Scientist: A tyrosine stands out on a helix of our target, the chromosomal replication initiator DnaA from Alphaproteobacteria, offering both a ring to lean on and a hydroxyl for hydrogen bonds.

The target sequence is: MERAARQKDELNVRLAAGITGFSLGIPSEAILNGEQREHRIARARQVAMYLSHVVLGMSLARIAAATGRDRSTVAYGCHKIEDFRDDPRMDDWLDDLEIRLRSAAGLDAGMRPPSPPPAEHLPLT

The starting design, a 75-residue minibinder, is: RRRERRERRQRIYEEEEGSLGDQIEFLGESAEHIEDLKQRLANGEDDDEDEVEDKLNFVIKLYPMNLKIILKRLQ

The predicted pose of the binder on its target:
Amino acid sequence: MERAARQKDELNVRLAAGITGFSLGIPSEAILNGEQREHRIARARQVAMYLSHVVLGMSLARIAAATGRDRSTVAYGCHKIEDFRDDPRMDDWLDDLEIRLRSAAGLDAGMRPPSPPPAEHLPLT
Amino acid sequence: RRRERRERRQRIYEEEEGSLGDQIEFLGESAEHIEDLKQRLANGEDDDEDEVEDKLNFVIKLYPMNLKIILKRLQ
């Protein structure tokens, strides 16, 4: 039971990392691996953790376990991203990621995608 | 408006802890994290010293918030 819940948490965080990475041009595996020291990758990880929290409803402890990070590091990351939203460009960008993640996660009962659904592929390129 | 959104989201980590044991474990984890960050600053690690100091200040603030939650639940 706990193993299945952990696997679900890991898949959810991977989905958030995929949404973030697609927007930034960073592979989701680089975001998730945790050994990257590049500032851009570290920031992308913070965004992925943030989206997992505010969109997917994951607790900070669950995100920490799924990412192999300390809970205080996850809390810091969420705090930092929220501060960045004082910049309206960052706020708009994060709003868009939230919409995309809800859609990808099937949480869009009140947020319907446009009617002309893709014939063949995911919205991601 | 943005301040109200930020305040609402920042309260998430004050109230999302699980069992009392989980919160006590988090308090210990935070204390270890504080000591690690202090040591990095003292050793002159130059990766993101501004980021390390910012994180240290945040975790120092987080510690007493978690302690208050634990004390409240012990009542």

How do they meet?

Colleague: Every structure and outcome here reflects a computed view of the interface, with no laboratory measurement behind it. That tyrosine is target Y76, surrounded by E51, D54, K55 and F58 of binder helix 3. Binder helix 2 lies against target R71, S72 and T73, while helix 1 reaches target H53, E82 and D91. Each variant is compared with the template, meaning the best design so far.

Scientist: Do the binder mutations R5→K, E17→Y, D48→L and E51→V together weaken binding?

Colleague: Yes, they are predicted to. In the template, binder R5 forms a salt bridge with target D91, D48 hydrogen-bonds to target H39, and E51 engages target R43 and Y76. Loop residue E17 has no steady partner. Leucine and valine cannot replace those polar bonds, but the variant has no reliable placement, and no single mutation can be blamed.

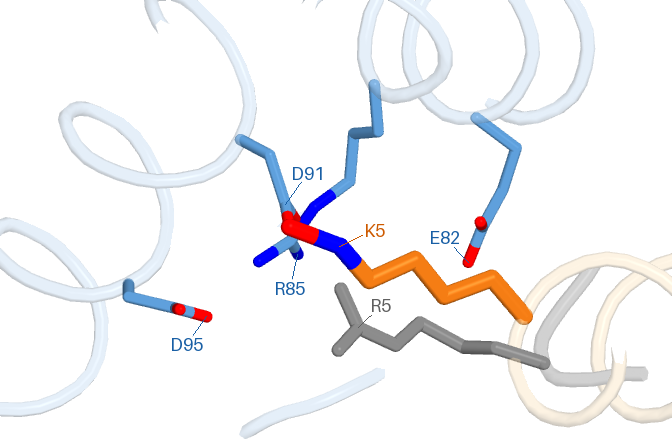
Binder R5→K near target E82, R85, D91 and D95, with the old side chain gray, the new one orange and target residues blue. Dashes in these pictures mark polar contacts in a single prediction; only those that persist from model to model count as bonds in the text.

Scientist: Would M65→E be a step backward for this binder?

Colleague: No, the prediction is more like standing still. Neither side chain at this helix 3 position makes lasting contact with the target, which probably explains why the added charge matters so little. The template stays.

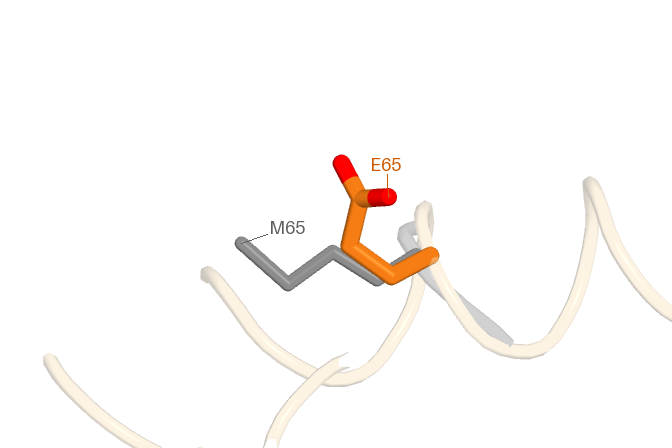
Binder M65→E, with no target residue close enough to be drawn.

Scientist: Would you expect E51→D to loosen the binder's hold?

Colleague: No, the modelled hold is about the same. The shorter aspartate gives up the salt bridge to target R43 and only grazes target Y76. Meanwhile, binder E49 picks up target A42 and salt bridges with target R45 and R69, which may compensate. The mutation is not kept.

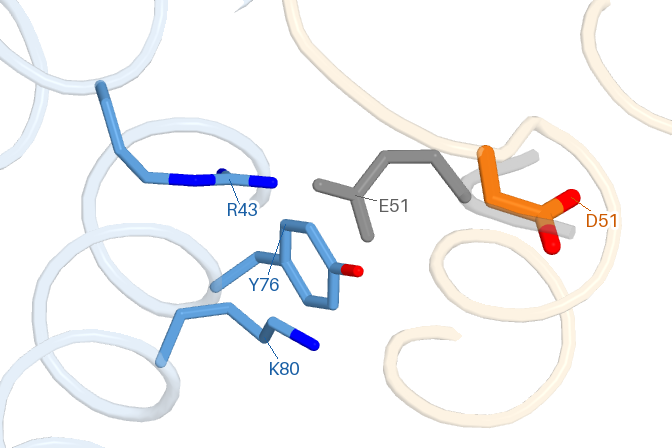
Binder E51→D beside target R43, Y76 and K80.

Scientist: What consequence do R6→K, F26→E, E51→L and K55→I have for binding?

Colleague: Predicted binding becomes weaker, and no dependable arrangement emerges. Binder R6 has no steady contact in the template, but F26 on helix 2 rests against target R71 and S72, and binder E51 and K55 both touch target Y76. Losing the ring or either helix 3 charge could matter; this variant cannot separate them.

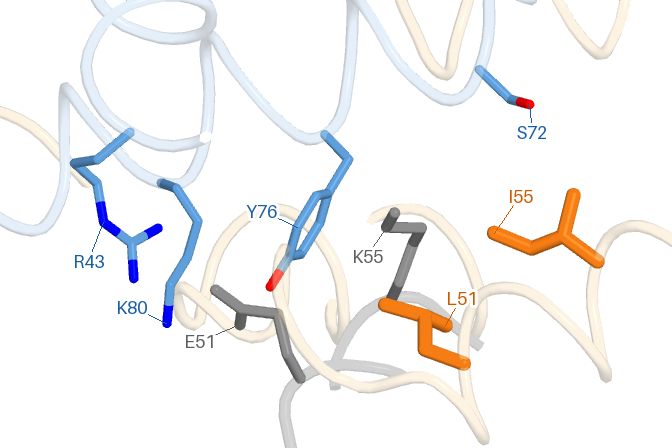
Binder E51→L and K55→I, laid onto the template's pose, near target R43, S72, Y76 and K80.

Scientist: Does D48→T alone weaken binding?

Colleague: Yes, in the prediction it does. This loop aspartate touches and hydrogen-bonds to target H39, whereas the threonine variant cannot be placed with confidence. A neutral, branched side chain may be a poor substitute for a carboxylate beside that histidine. The earlier leucine variant fits this reading without proving it.

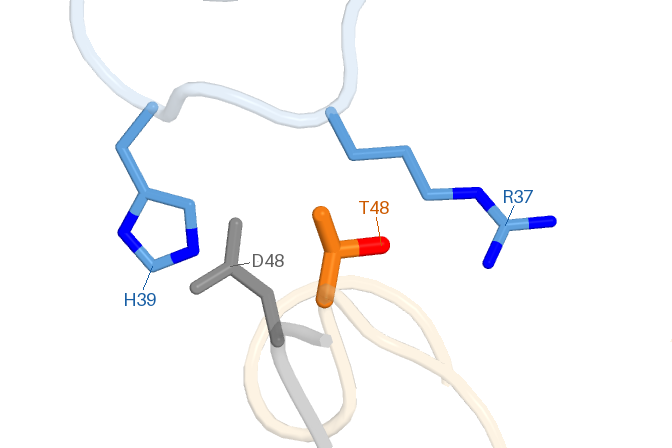
Binder D48→T near target R37 and H39.

Scientist: Would E17→D, E29→S, K55→Y and N66→D be a step backward?

Colleague: Yes, computed binding worsens. Binder E17 and N66 have no regular partners in the template, E29 just brushes target R71, and K55 lies along target Y76. That makes position 55 a natural suspect, though the variant's contacts are too uncertain to confirm it.

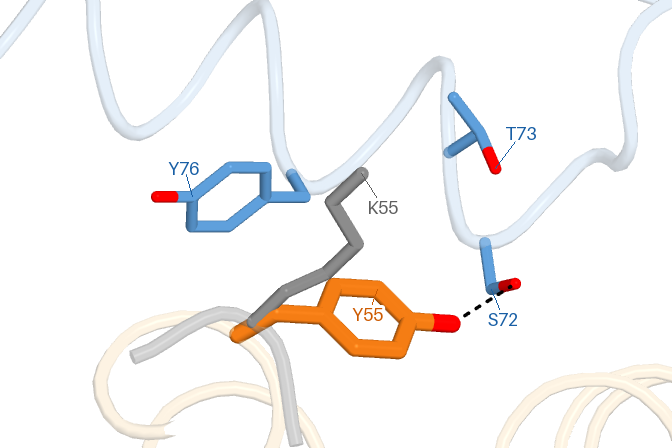
Binder K55→Y beside target S72, T73 and Y76.

Scientist: Would you expect F26→Y, E29→D, R40→I and E51→D to loosen the hold?

Colleague: Yes, it is predicted to loosen, leaving the binder's position unresolved. The mutations add a hydroxyl to the ring beside target R71 and S72, shorten the acids near target R71 and R43, and remove a positive charge close to target R37. Relieving that repulsion sounds helpful, but the combined result says little about any one change.

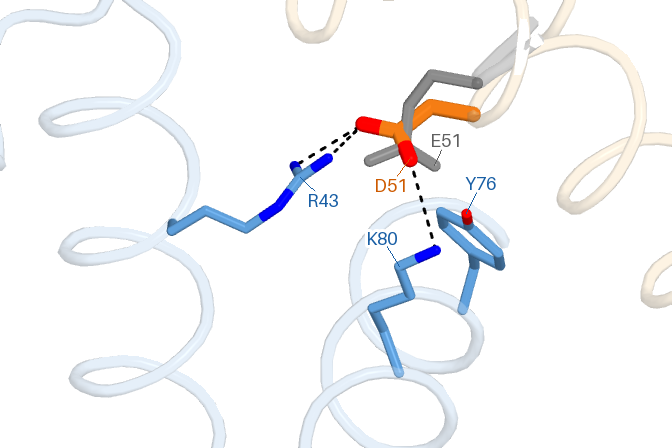
Binder E51→D with target R43, Y76 and K80.

Scientist: What does F26→M do to binding?

Colleague: Modelled binding becomes weaker. Phenylalanine presents a flat face to target R71 and S72, and with methionine no convincing complex appears. Both are hydrophobic, so I infer that the ring's shape matters, perhaps because aromatic faces pair well with arginine.

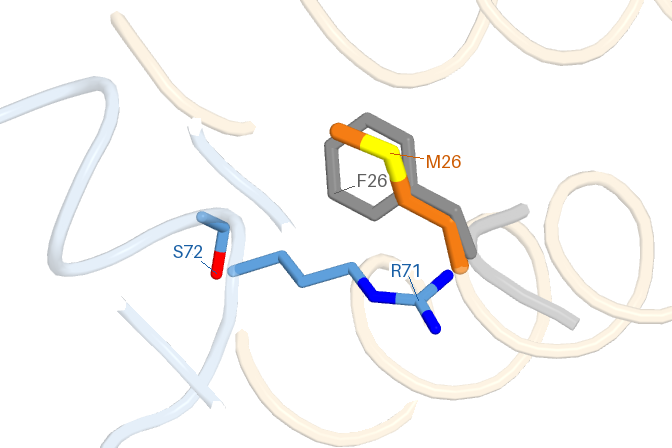
Binder F26→M next to target R71 and S72.

Scientist: Does K55→Y weaken binding on its own?

Colleague: Yes, it is expected to. Lysine's flexible chain rests on target Y76, while the tyrosine variant has no trustworthy fit. A bulky ring may not suit that space, or the positive charge may matter. The starting design remains the template.

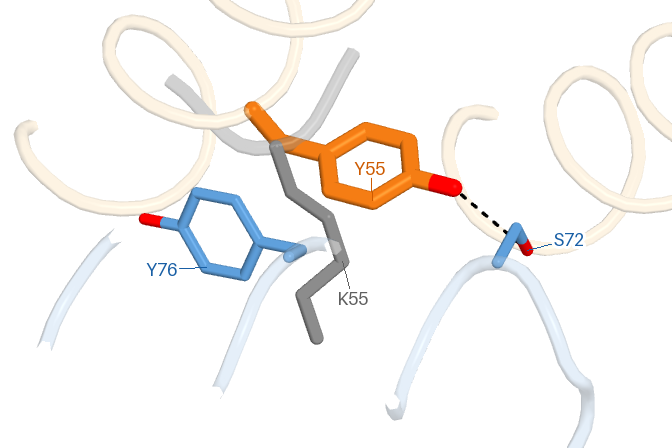
Binder K55→Y near target S72 and Y76.

Scientist: Would V59→Y set the binder back?

Colleague: No, it is a predicted step forward. On helix 3, valine touches only target S72. Tyrosine keeps that contact, reaches target Y76 and hydrogen-bonds to the backbone of target S72, so its length and hydroxyl both find partners. Nearby, binder E29 gains a bond to that residue's backbone, and binder H33 trades packing on target S72 and T73 for a hydrogen bond to target D70. This variant becomes the template.

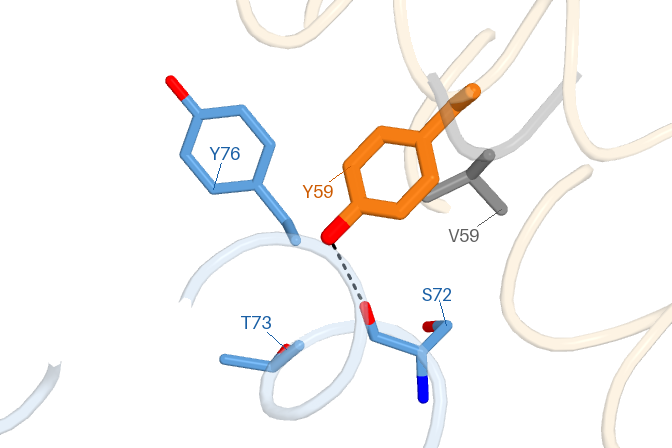
Binder V59→Y among target S72, T73 and Y76.

Scientist: Would you expect F58→L to loosen the hold?

Colleague: Yes, the computed hold loosens greatly. Binder F58 nestles against target A75, Y76 and H79, and with leucine the binder finds no clear seat. A smaller, branched side chain probably cannot cover that patch as a flat ring does.

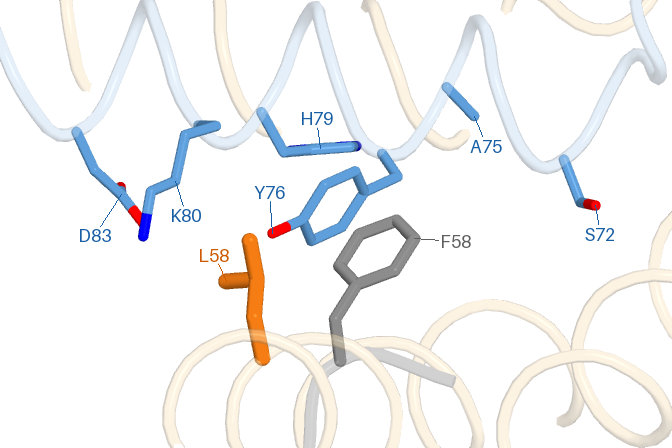
Binder F58→L with target S72, A75, Y76, H79, K80 and D83.

Scientist: What consequence does F58→Y have?

Colleague: Binding is predicted to become weaker. Tyrosine retains the packing against target A75, Y76 and H79 and adds a hydrogen bond to the A75 backbone. Binder D22 gains contact with target R71, while binder I12 loses target A75. These contacts do not clearly explain the decline, though the hydroxyl may crowd I12. The template keeps F58.

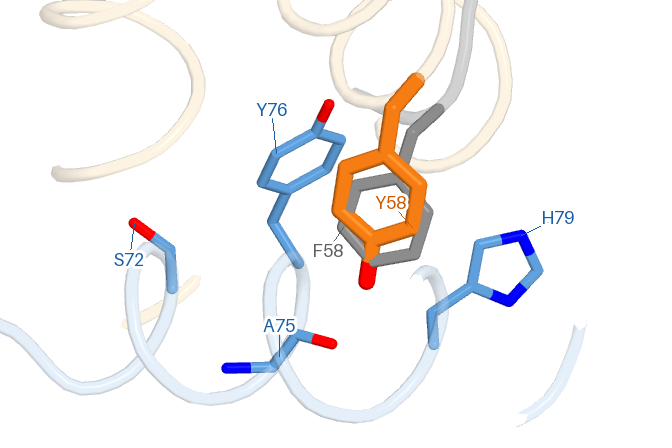
Binder F58→Y beside target S72, A75, Y76 and H79.

Scientist: Does F26→Y by itself weaken binding?

Colleague: No, it greatly strengthens predicted binding and joins Y59 in the template. The ring still lies against target R71 and S72, and binder I12 gains contact with target L60. No hydrogen bond from the new hydroxyl to the target appears, so the size of the gain is unexplained. The same mutation belongs to an earlier losing variant, where its companions or the absence of Y59 may mask its value.

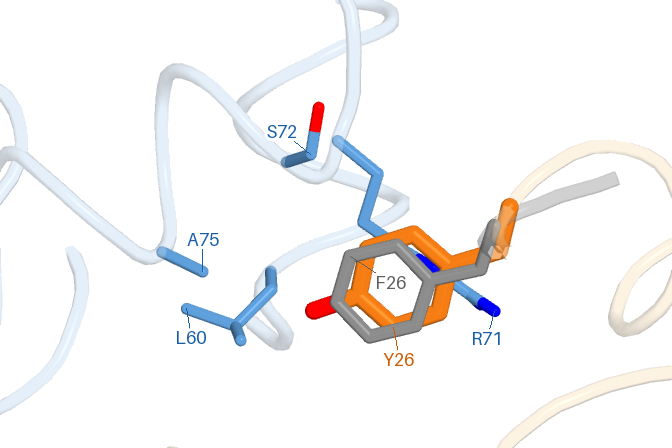
Binder F26→Y near target L60, R71, S72 and A75.

Scientist: Would Y59→F be a step backward?

Colleague: No, modelled binding more or less stands still. Phenylalanine touches target S72 but loses the backbone hydrogen bond and the contact with target Y76. Elsewhere, binder I12 shifts from target L60 to H79, and binder R5 and H33 lose contacts with target E82 and T73, respectively. This suggests that the ring matters more than its hydroxyl. Y59 stays.

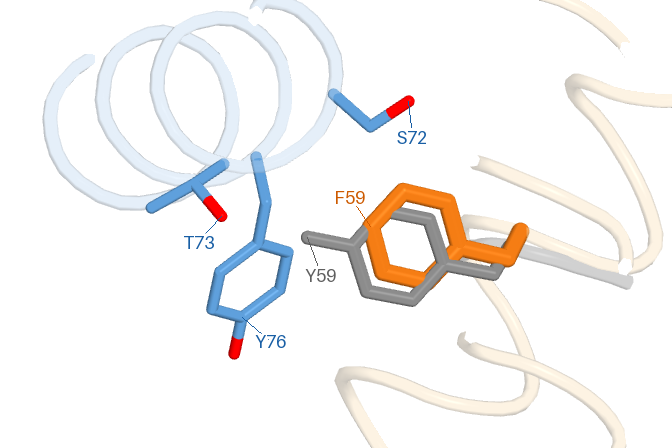
Binder Y59→F beside target S72, T73 and Y76.

Scientist: Would you expect E15→D, E17→D, G21→A and Q39→R to loosen the hold?

Colleague: No, they tighten it in the prediction, and all four enter the template. In the binder's loop, D15 keeps the contact with target L60 and adds a salt bridge and a backbone hydrogen bond with target R71. D17 retains a backbone bond with that arginine but loses the hydrogen bond to target S59.

Shorter acids may fit more closely around target R71. Binder positions 21 and 39 on helix 2 make no steady target contact before or after, although alanine could stabilize the helix. The credit belongs to the group.

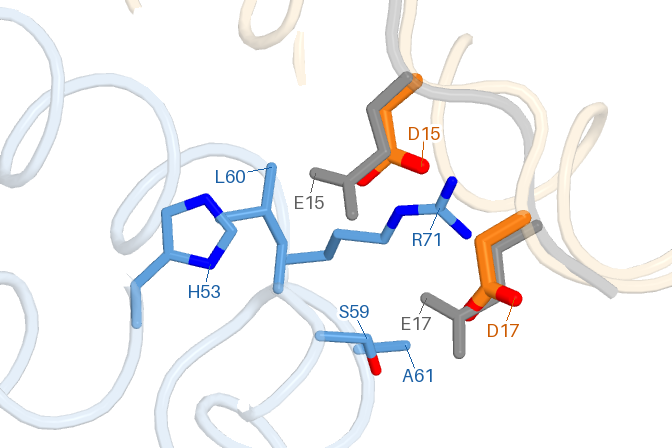
Binder E15→D and E17→D near target H53, S59, L60, A61 and R71.

Scientist: What happens to binding with R8→N, D15→F, D22→K and Y59→S?

Colleague: It is predicted to become far weaker, with no well-defined complex. Binder R8 on helix 1 normally touches target V54 and pairs with target E82, D15 pairs with target R71, and Y59 spans target S72 and Y76. The variant removes those charges and that ring, and puts a positive charge at binder position 22, near target R71. Any of these could contribute.

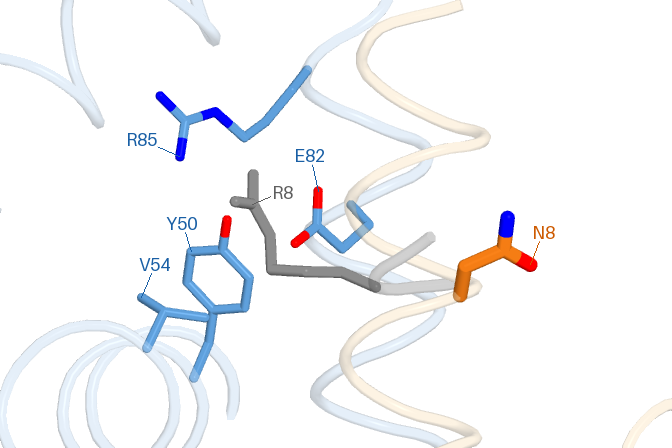
Binder R8→N with target Y50, V54, E82 and R85.

Scientist: Does R1→K weaken binding?

Colleague: No, computed binding looks unaffected. The binder's terminal arginine forms salt bridges with target D91 and D95 but also sits near the like charge of target R85. Lysine has no lasting contact. Perhaps attraction and repulsion offset each other, or bridges at a mobile chain end are worth little. The template is unchanged.

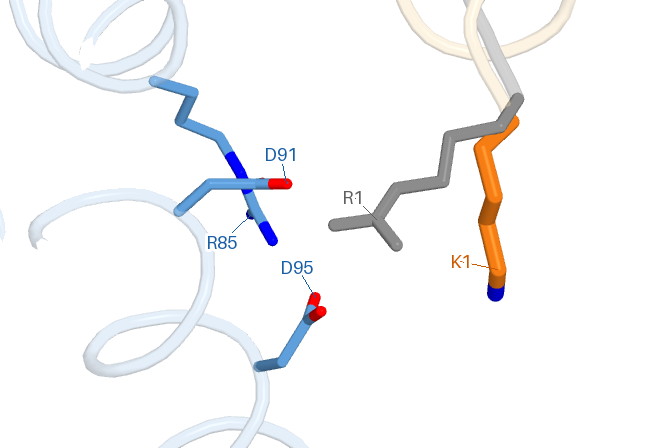
Binder R1→K near target R85, D91 and D95.

Scientist: Would F58→M be a step backward?

Colleague: Yes, predicted binding worsens sharply. The ring's packing against target A75, Y76 and H79 gives way to an uncertain arrangement. As with leucine, hydrophobic character alone seems insufficient here.

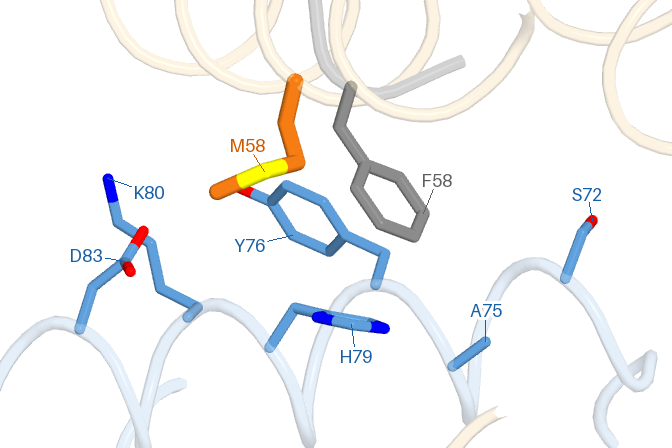
Binder F58→M with target S72, A75, Y76, H79, K80 and D83.

Scientist: Which design comes out best overall?

Colleague: The one carrying E15→D, E17→D, G21→A, F26→Y, Q39→R and V59→Y. It is predicted to bind far better than the start, with a confidently modelled interface.

Its sequence is: RRRERRERRQRIYEDEDGSLADQIEYLGESAEHIEDLKRRLANGEDDDEDEVEDKLNFYIKLYPMNLKIILKRLQ

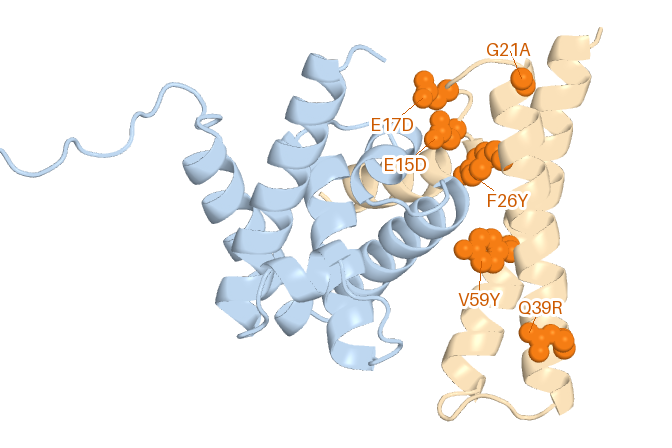
The whole final complex, with the target pale blue, the binder pale orange and side chains that differ from the start as orange spheres.

Scientist: So what does this target want from a binder?

Colleague: The predictions favor aromatic rings along the target helix from R71 to H79. Binder position 58 does best with phenylalanine, 26 with tyrosine, and 59 with either.

Polar contacts surround those rings. Binder E51 and D54 hydrogen-bond to target Y76 while K55 lies against it, although aspartate is tolerated at 51. Binder E29 and H33 bond to the target stretch from D70 to T73, and loop aspartates 15 and 17, favored as part of a group, meet target R71. On helix 1, I12 supplies hydrophobic packing, and R8 and R9 pair with target acids among E82, D83 and D86, though their individual worth is untested.

The predictions argue against leucine, methionine or even tyrosine at binder position 58 and, in the starting design, against methionine at 26, tyrosine at 55 and threonine at 48. They favor matching each ring to its own site, since the same added hydroxyl helps at 26, makes little difference at 59 and hurts at 58.